Target, a histidine kinase from Bacteroidota: MKSVKHILARKGSAVIAVPATTTVFNVLQLMAEKNIGSVVVTEDGNYLGLVTERDYARKIILMGRHSDDTTAGDIISNDLPHITPKTSVDDCMLLMSENNIRYLPVFDDTDHLCGIVSINDVVYETIHSQREQIDQLHSYIHQ

Starting design, a 63-residue minibinder: SMPFEELRIALNVFKKQDPMSDEVFQGLKRKVAMYKREGYISEEEYRQLVAILEEIEEIRRAN

The predicted pose of the binder on its target:
Amino acid sequence: MKSVKHILARKGSAVIAVPATTTVFNVLQLMAEKNIGSVVVTEDGNYLGLVTERDYARKIILMGRHSDDTTAGDIISNDLPHITPKTSVDDCMLLMSENNIRYLPVFDDTDHLCGIVSINDVVYETIHSQREQIDQLHSYIHQ
Amino acid sequence: SMPFEELRIALNVFKKQDPMSDEVFQGLKRKVAMYKREGYISEEEYRQLVAILEEIEEIRRAN
Repeated sequence: MKSVKHILARKGSAVIAVPATTTVFNVLQLMAEKNIGSVVVTEDGNYLGLVTERDYARKIILMGRHSDDTTAGDIISNDLPHITPKTSVDDCMLLMSENNIRYLPVFDDTDHLCGIVSINDVVYETIHSQREQIDQLHSYIHQ
Repeated sequence: SMPFEELRIALNVFKKQDPMSDEVFQGLKRKVAMYKREGYISEEEYRQLVAILEEIEEIRRAN
């Protein structure tokens, strides 16, 4: 069974972070520039939460706010479940489904943020794991 | 303008990231219309945003 550690080894563990005082407009610019759907929000180098494209949609678009008047801290998601590098890919999918979320912050044994796992990361690992099993069965059958 | 750039960037982010829910798509359409009505964006800027909305709508219909 593949785990979060495997995901982070493949995609990298670097995170893109902004201070809580960053305007939502600048967060949008960063998402577009880096082709990402979430950014980490920090204060004094400490994790506070994430801002995702869903946060923008739900908290800015649907609520009629202007991006330049609102900060990352104002629309932060700070109640996301935390996972570890040992968390299984299947458990990530379950957590995302049960909580209706698309991103999970990863924390190591010292409570430091060491990565972000997206639903796309989980889907990718699931598909490739199933492909490997199929290929192994085909190879075994054709021996 | 800043209001135009906000919506242009937002539409492009949502087009690339995940399938946009109908609720969010309609919200973006309403916000574009509101910005034009309230004078936050010009007629030219409005036409550019509508063109992006139509592109997104075509993608959504194809799927």

The site is largely helical. One stretch of the target presents Phe25, Leu28, Gln29, Met31 and Ala32, and another mixes the hydrophobic Tyr56, Ala57, Ile61 and Leu62 with the charged Glu53, Arg54 and Arg58. Target loops add Asn35 to Gly37, Gly64 to Ser67, and Arg102. The binder meets this surface mainly with its first two helices and the loop between them. All structures and binding effects described here are inferred by computation, not observed in experiments.

The first step is p.Glu6Met, in the binder's first helix, and predicted recognition of the target is far poorer than in the parent sequence, meaning the best design so far. Binder Glu6 lies against target Phe25 and hydrogen-bonds to target Tyr56 and Ser67. With methionine, the binder cannot be placed reliably. Methionine has similar reach but no carboxylate, so the loss of those hydrogen bonds is the likely cause.

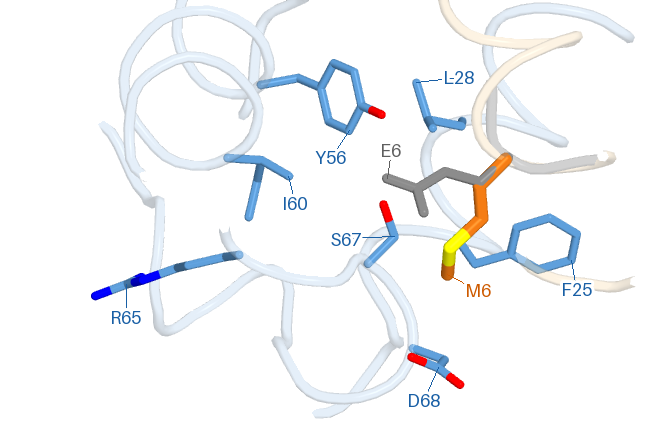
The p.Glu6Met variant laid onto the parent's pose, with the old side chain gray, the new one orange, and target residues including Phe25, Tyr56 and Ser67 blue. In every panel, a dashed line is a polar contact in that particular model; a bond that most other predictions lack is treated as absent in the text.

The model says p.Met2Leu leaves the interface about as strong as before. Leucine keeps the methionine's contact with target Phe25 and adds target Asp68, while binder Gln17 loses a hydrogen bond to the backbone of target Gly37. Either hydrophobic side chain seems adequate at this end of the helix, and the parent sequence stays.

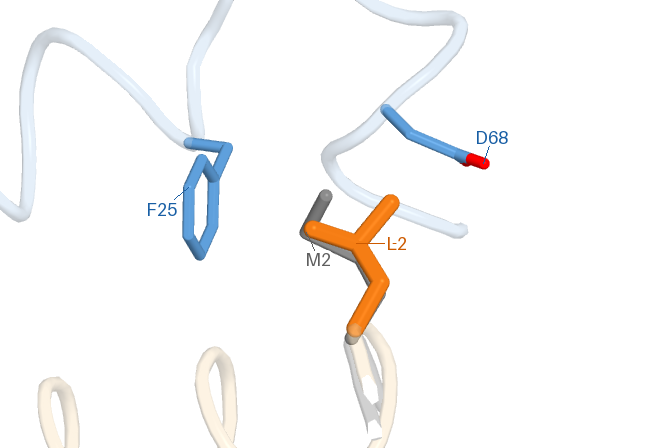
The p.Met2Leu swap beside target Phe25 and Asp68.

Next comes p.Ser21Asn, in the binder's connecting loop: predicted binding improves. Serine has no lasting contact with the target, and asparagine only grazes target Arg54 and Arg58. Elsewhere, binder Asp18 gains a salt bridge to target Arg54, the backbone of binder Gln17 bonds to target Arg102, and binder Val13 meets target Leu28, although binder Glu5 and Phe14 lose some packing. The benefit may be indirect, through the way the loop sits. Asn21 joins the parent sequence.

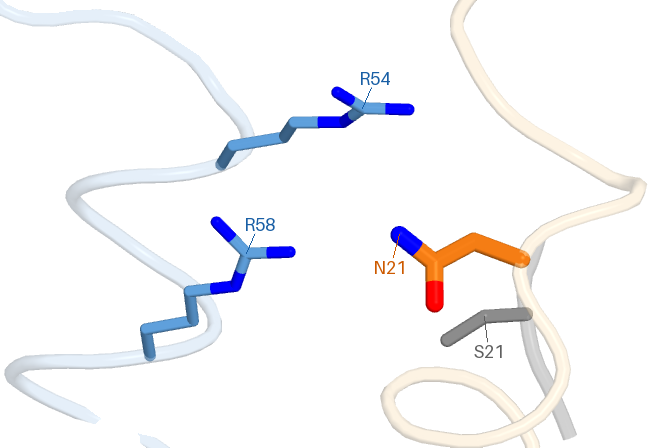
The p.Ser21Asn swap with target Arg54 and Arg58.

Binding-wise, the p.Ile9Tyr variant is predicted to be severely impaired. Binder Ile9 rests on target Leu28 and Gln29 from the middle of the first helix, and the tyrosine version finds no dependable binding position. A long, rigid ring probably needs more room than these closely packed helices allow.

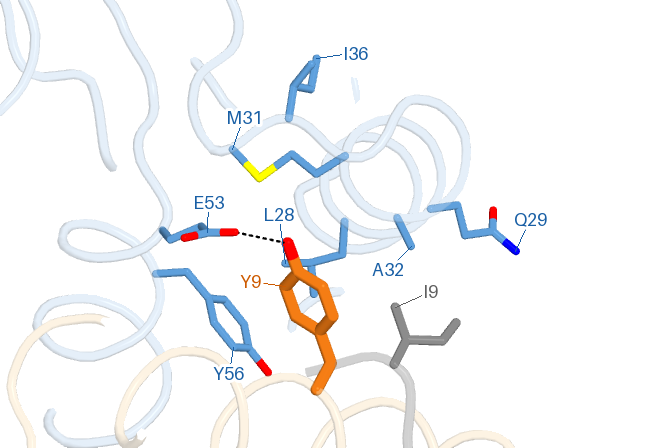
The p.Ile9Tyr swap among target Leu28, Gln29, Met31 and Ala32.

In the p.Asp18Glu variant, computed recognition is far poorer than in the parent sequence. Aspartate in this binder loop forms a salt bridge with target Arg54 despite lying near the like-charged target Glu53. Glutamate merely brushes target Arg102, and binder Val13 and Gln17 lose contacts even as binder Phe14 gains some. The charge is the same, which suggests that the extra methylene puts it in an unhelpful place.

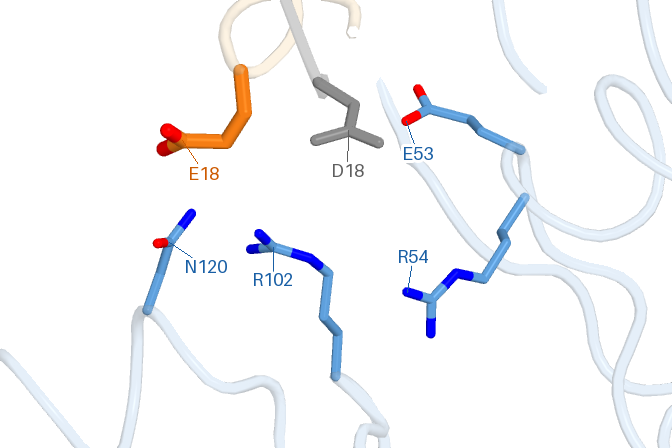
The p.Asp18Glu swap with target Glu53, Arg54 and Arg102.

According to the model, p.Arg30Leu leaves the interface intact. Binder Arg30, in the second helix, only skims target Leu62, and leucine makes no consistent contact. The position appears too peripheral for its charge to matter much, and the swap is not carried forward.

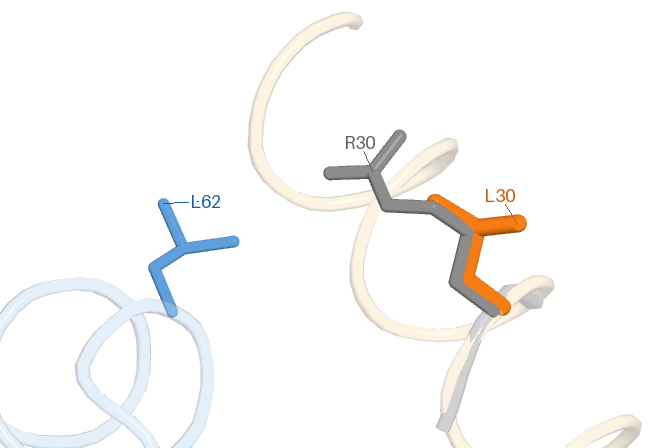
The p.Arg30Leu swap and target Leu62.

The following step concerns p.Lys31Asp, also in the second helix: predicted binding worsens sharply. Binder Lys31 lies along target Ile61, whereas aspartate yields no trustworthy complex. Its short, acidic side chain probably cannot supply that packing, and it has no hydrogen-bond donor to offer the target's nearby backbone carbonyls.

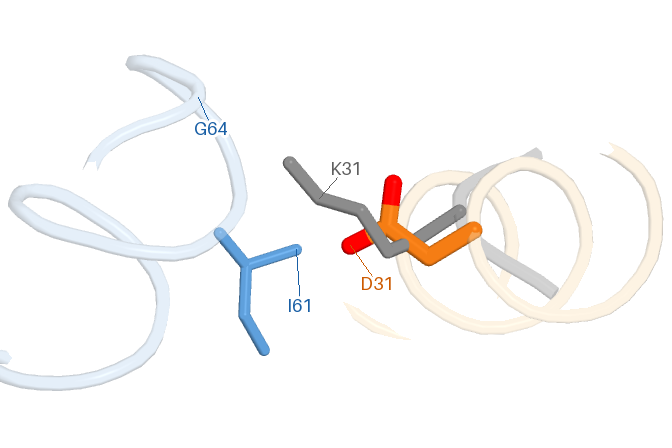
The p.Lys31Asp swap near target Ile61 and Gly64.

In modelled binding, the p.Glu6Ile variant is heavily impaired. Binder Glu6 touches target Phe25 and bonds to the hydroxyl-bearing target Tyr56 and Ser67, but with isoleucine the binder's placement becomes uncertain. As with methionine, a hydrophobic side chain seems unable to stand in for a hydrogen-bond acceptor.

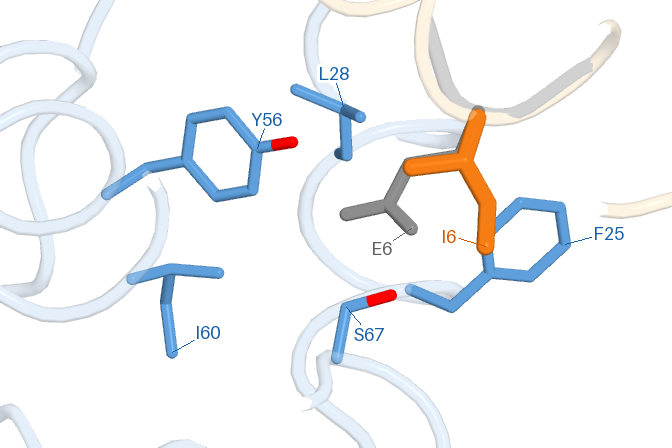
The p.Glu6Ile variant laid onto the parent's pose, with target Phe25, Tyr56 and Ser67.

With p.Glu23Gln, in the second helix, predicted recognition falls far below that of the parent sequence. Both side chains rest against target Leu62, so the contacts do not explain the drop. One possibility is that the neutral amide gives up an electrostatic attraction to target Arg58.

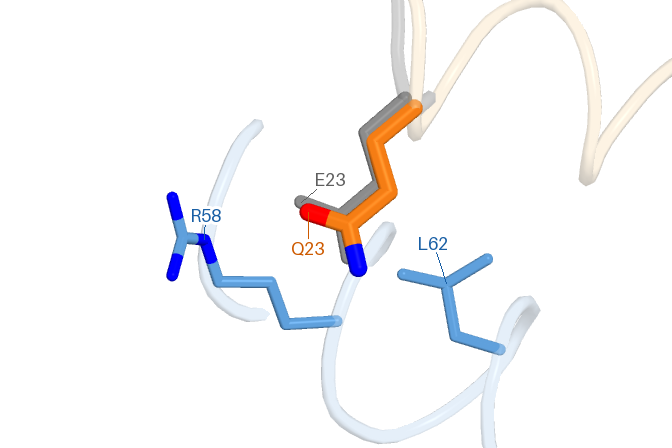
The p.Glu23Gln swap with target Arg58 and Leu62.

The model says p.Glu23Tyr weakens the interface. Tyrosine also keeps the contact with target Leu62, and binder Lys31 gains a hydrogen bond to the backbone of target Ile61. The missing negative charge may again be the cost, with the broad ring or the added bond perhaps making the loss milder than for glutamine.

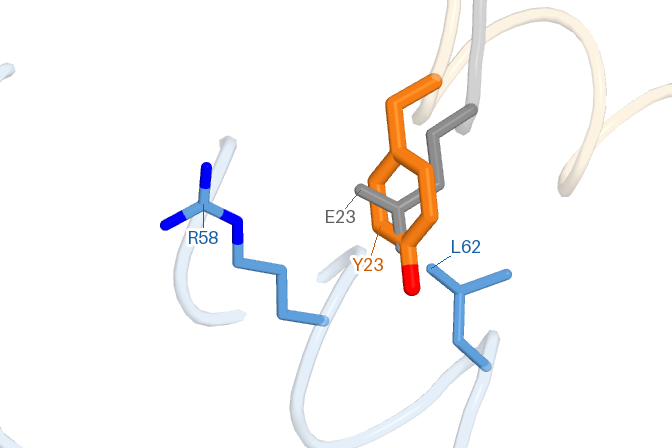
The p.Glu23Tyr swap with target Arg58 and Leu62.

For p.Leu28Tyr, in the binder's second helix, the computed consequence is a large improvement in binding. Leucine touches only target Ile61, while tyrosine spans target Ala57 and Ile61. Binder Val13 shifts from target Leu28 to target Glu53, which binder Phe14 now also meets, and binder Gln17 trades its packing on that glutamate for a bond to the backbone of target Gly37. The larger ring plausibly covers hydrophobic surface that leucine cannot reach. Tyr28 is carried forward with Asn21.

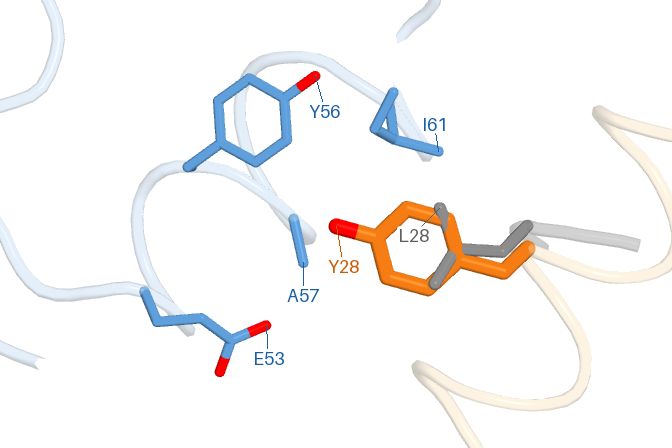
The binder's p.Leu28Tyr swap facing target Glu53, Tyr56, Ala57 and Ile61.

Binding-wise, the p.Phe14Asp variant is expected to be greatly impaired. Old and new side chains both contact target Glu53 from the first helix. Binder Glu23 loses the salt bridge it makes to target Arg58 in this parent, and binder Tyr28 moves from target Ala57 to Tyr56. Removing the ring probably unsettles the surrounding packing, and placing an acid beside a glutamate may add repulsion.

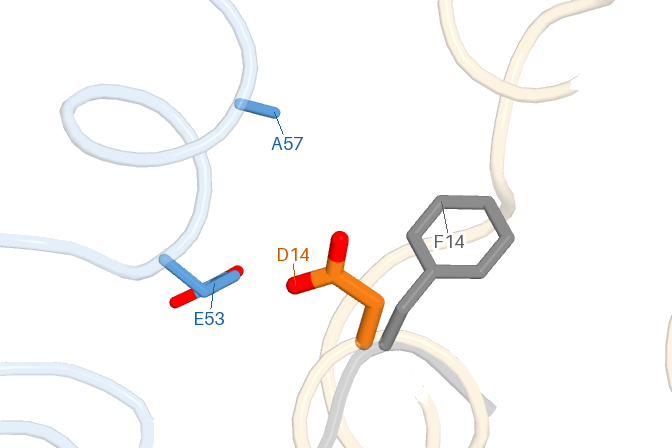
The p.Phe14Asp swap beside target Glu53 and Ala57.

In the p.Phe14Leu variant, modelled recognition is far poorer than in the parent sequence. Leucine retains the contact with target Glu53 and even adds target Ala57, so the contacts alone offer no explanation. Hydrophobicity is apparently not enough, and the size or flat shape of phenylalanine may be what counts.

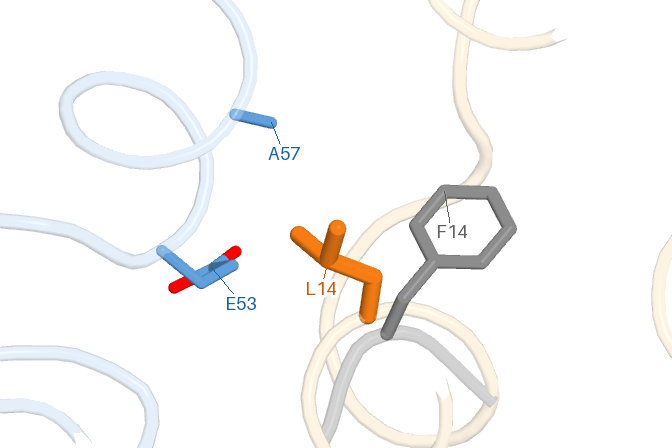
The p.Phe14Leu swap beside target Glu53 and Ala57.

The model has p.Glu6Ala weakening the interface drastically. Binder Glu6 here nestles against target Phe25 and Tyr56 while hydrogen-bonding to target Tyr56 and Ser67, and alanine leaves no well-defined complex. Because so small a residue is unlikely to clash, the shared problem with methionine, isoleucine and alanine seems to be the absent carboxylate.

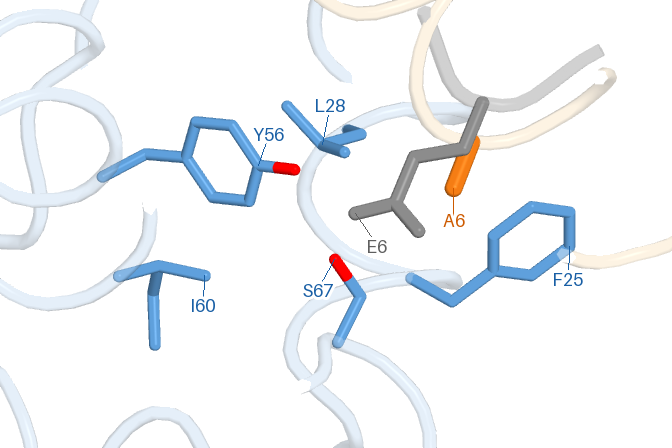
The p.Glu6Ala swap among target Phe25, Tyr56 and Ser67.

The next step is p.Phe14His: predicted binding worsens. Histidine still meets target Glu53, and binder Glu5 and Ile9 gain packing on target Phe25. However, binder Gln17 loses its bond to target Gly37, and binder Glu23 its salt bridge to target Arg58. The penalty is smaller than for aspartate or leucine, consistent with a smaller, more polar aromatic ring being a partial substitute.

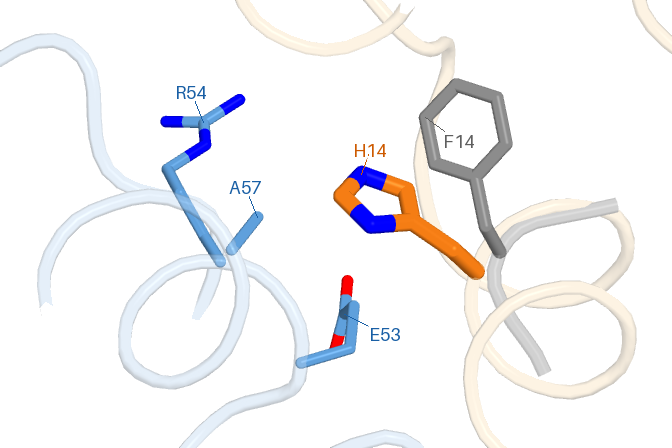
The p.Phe14His swap with target Glu53, Arg54 and Ala57.

In computed binding, the p.Lys31His variant is improved. Lysine rests on target Ile61 and bonds to its backbone. Histidine does the same, and also bonds to the backbone of target Arg65 and lies against target Gly64. Binder Glu5, Glu6 and Ile9 gain packing around target Phe25 and Leu28, while binder Phe14, Gln17 and Tyr28 give up some contact. A compact ring with hydrogen-bonding nitrogens seems to suit the exposed backbone where the target helix turns into a loop. His31 enters the parent sequence.

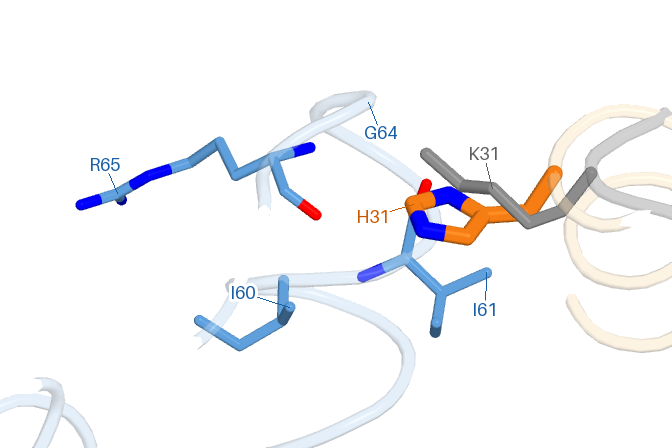
The p.Lys31His swap with target Ile60, Ile61, Gly64 and Arg65.

In the p.Phe14Tyr variant, predicted recognition is about equal to that of the parent sequence. Either ring makes only glancing contact with target Glu53, and the hydrogen bond to target His66 passes from binder Tyr35 to binder Glu38. With so little direct contact, a six-membered ring here may serve mainly to support neighbouring binder side chains. The parent keeps Phe14.

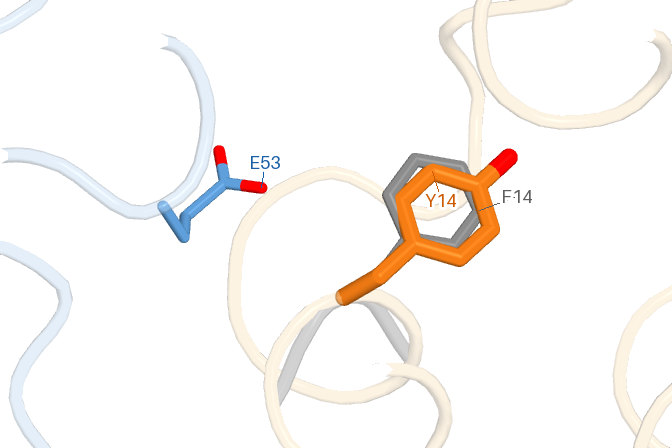
The p.Phe14Tyr swap and target Glu53.

The model says p.Tyr28Ile greatly weakens the interface. Binder Tyr28 now covers target Tyr56 and Ile61, and isoleucine reaches only the latter. Binder Phe14 picks up packing, but binder Gln17 loses its backbone bond to target Arg102 and binder Asp18 its salt bridge to target Arg54. Together with the earlier leucine, this suggests that a branched aliphatic side chain fills the space less well than a ring.

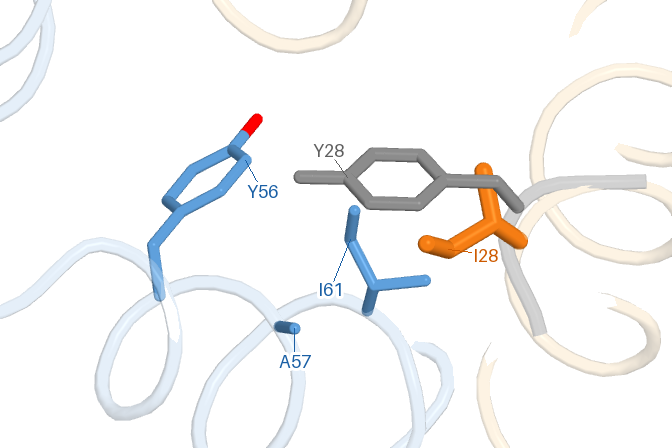
The p.Tyr28Ile swap facing target Tyr56, Ala57 and Ile61.

For p.Ala10Lys, in the first helix, the predicted consequence is much worse binding. The methyl group of binder Ala10 tucks against target Leu28 and Tyr56, and with lysine no convincing arrangement emerges. A long, charged side chain would probably be both crowded and poorly solvated in this hydrophobic spot.

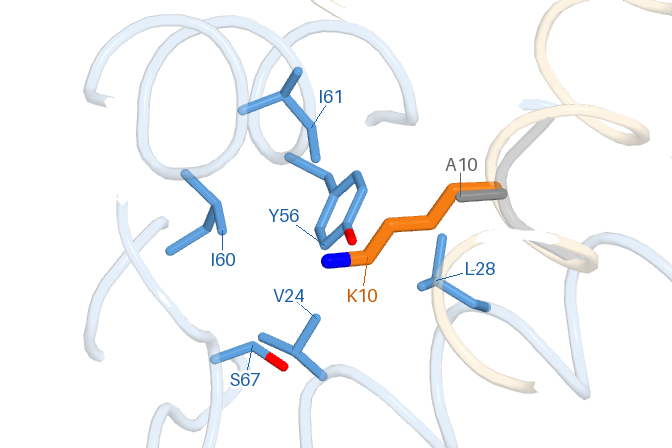
The p.Ala10Lys variant laid onto the parent's pose, with target Leu28, Tyr56, Ile60 and Ile61.

The best design of the series combines p.Ser21Asn, p.Leu28Tyr and p.Lys31His, has a confidently modelled interface, and is predicted to bind far better than the start: SMPFEELRIALNVFKKQDPMNDEVFQGYKRHVAMYKREGYISEEEYRQLVAILEEIEEIRRAN

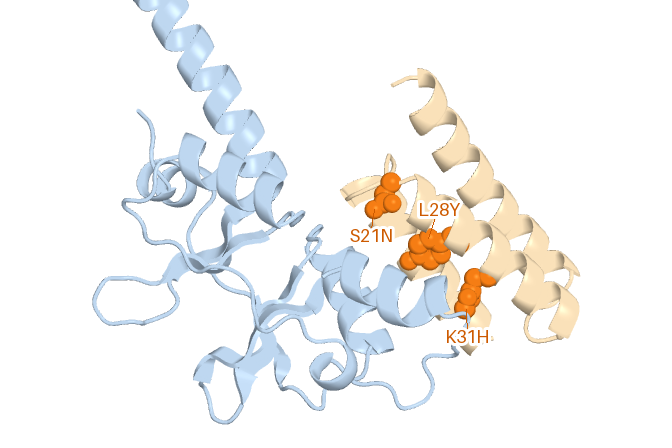
The whole final complex, with the target pale blue, the binder pale orange, and side chains that differ from the start as orange spheres.

Along the binder's first helix, the predictions favor a polar anchor set among closely fitting hydrophobic residues. Binder Glu6 is that anchor, accepting hydrogen bonds from target Tyr56 and Ser67. Binder Ile9 and the small Ala10 fit the surface around target Leu28, and binder position 14 does best with phenylalanine or tyrosine. Binder Val13 and Gln17 also sit in the modelled interface, though no step tests alternatives to them.

Around the connecting loop, the predictions favor binder Asp18 facing target Arg54 and Arg102, binder Glu23 facing target Arg58, and asparagine over serine at binder position 21. Further along the second helix, they favor binder Tyr28 across target Tyr56 and Ile61, and binder His31 bonding to the backbone of target Ile61 and Arg65. Binder Tyr35 and Tyr40 meet target His66 but are likewise untested, while binder positions 2 and 30 accept leucine with little computed effect.

On the binder, the predictions argue against hydrophobic replacements for Glu6, a bulky ring at position 9, a long charged side chain at 10, and smaller or non-aromatic residues at 14 and 28. They also disfavor lengthening Asp18, neutralizing Glu23, and putting a short acid at position 31.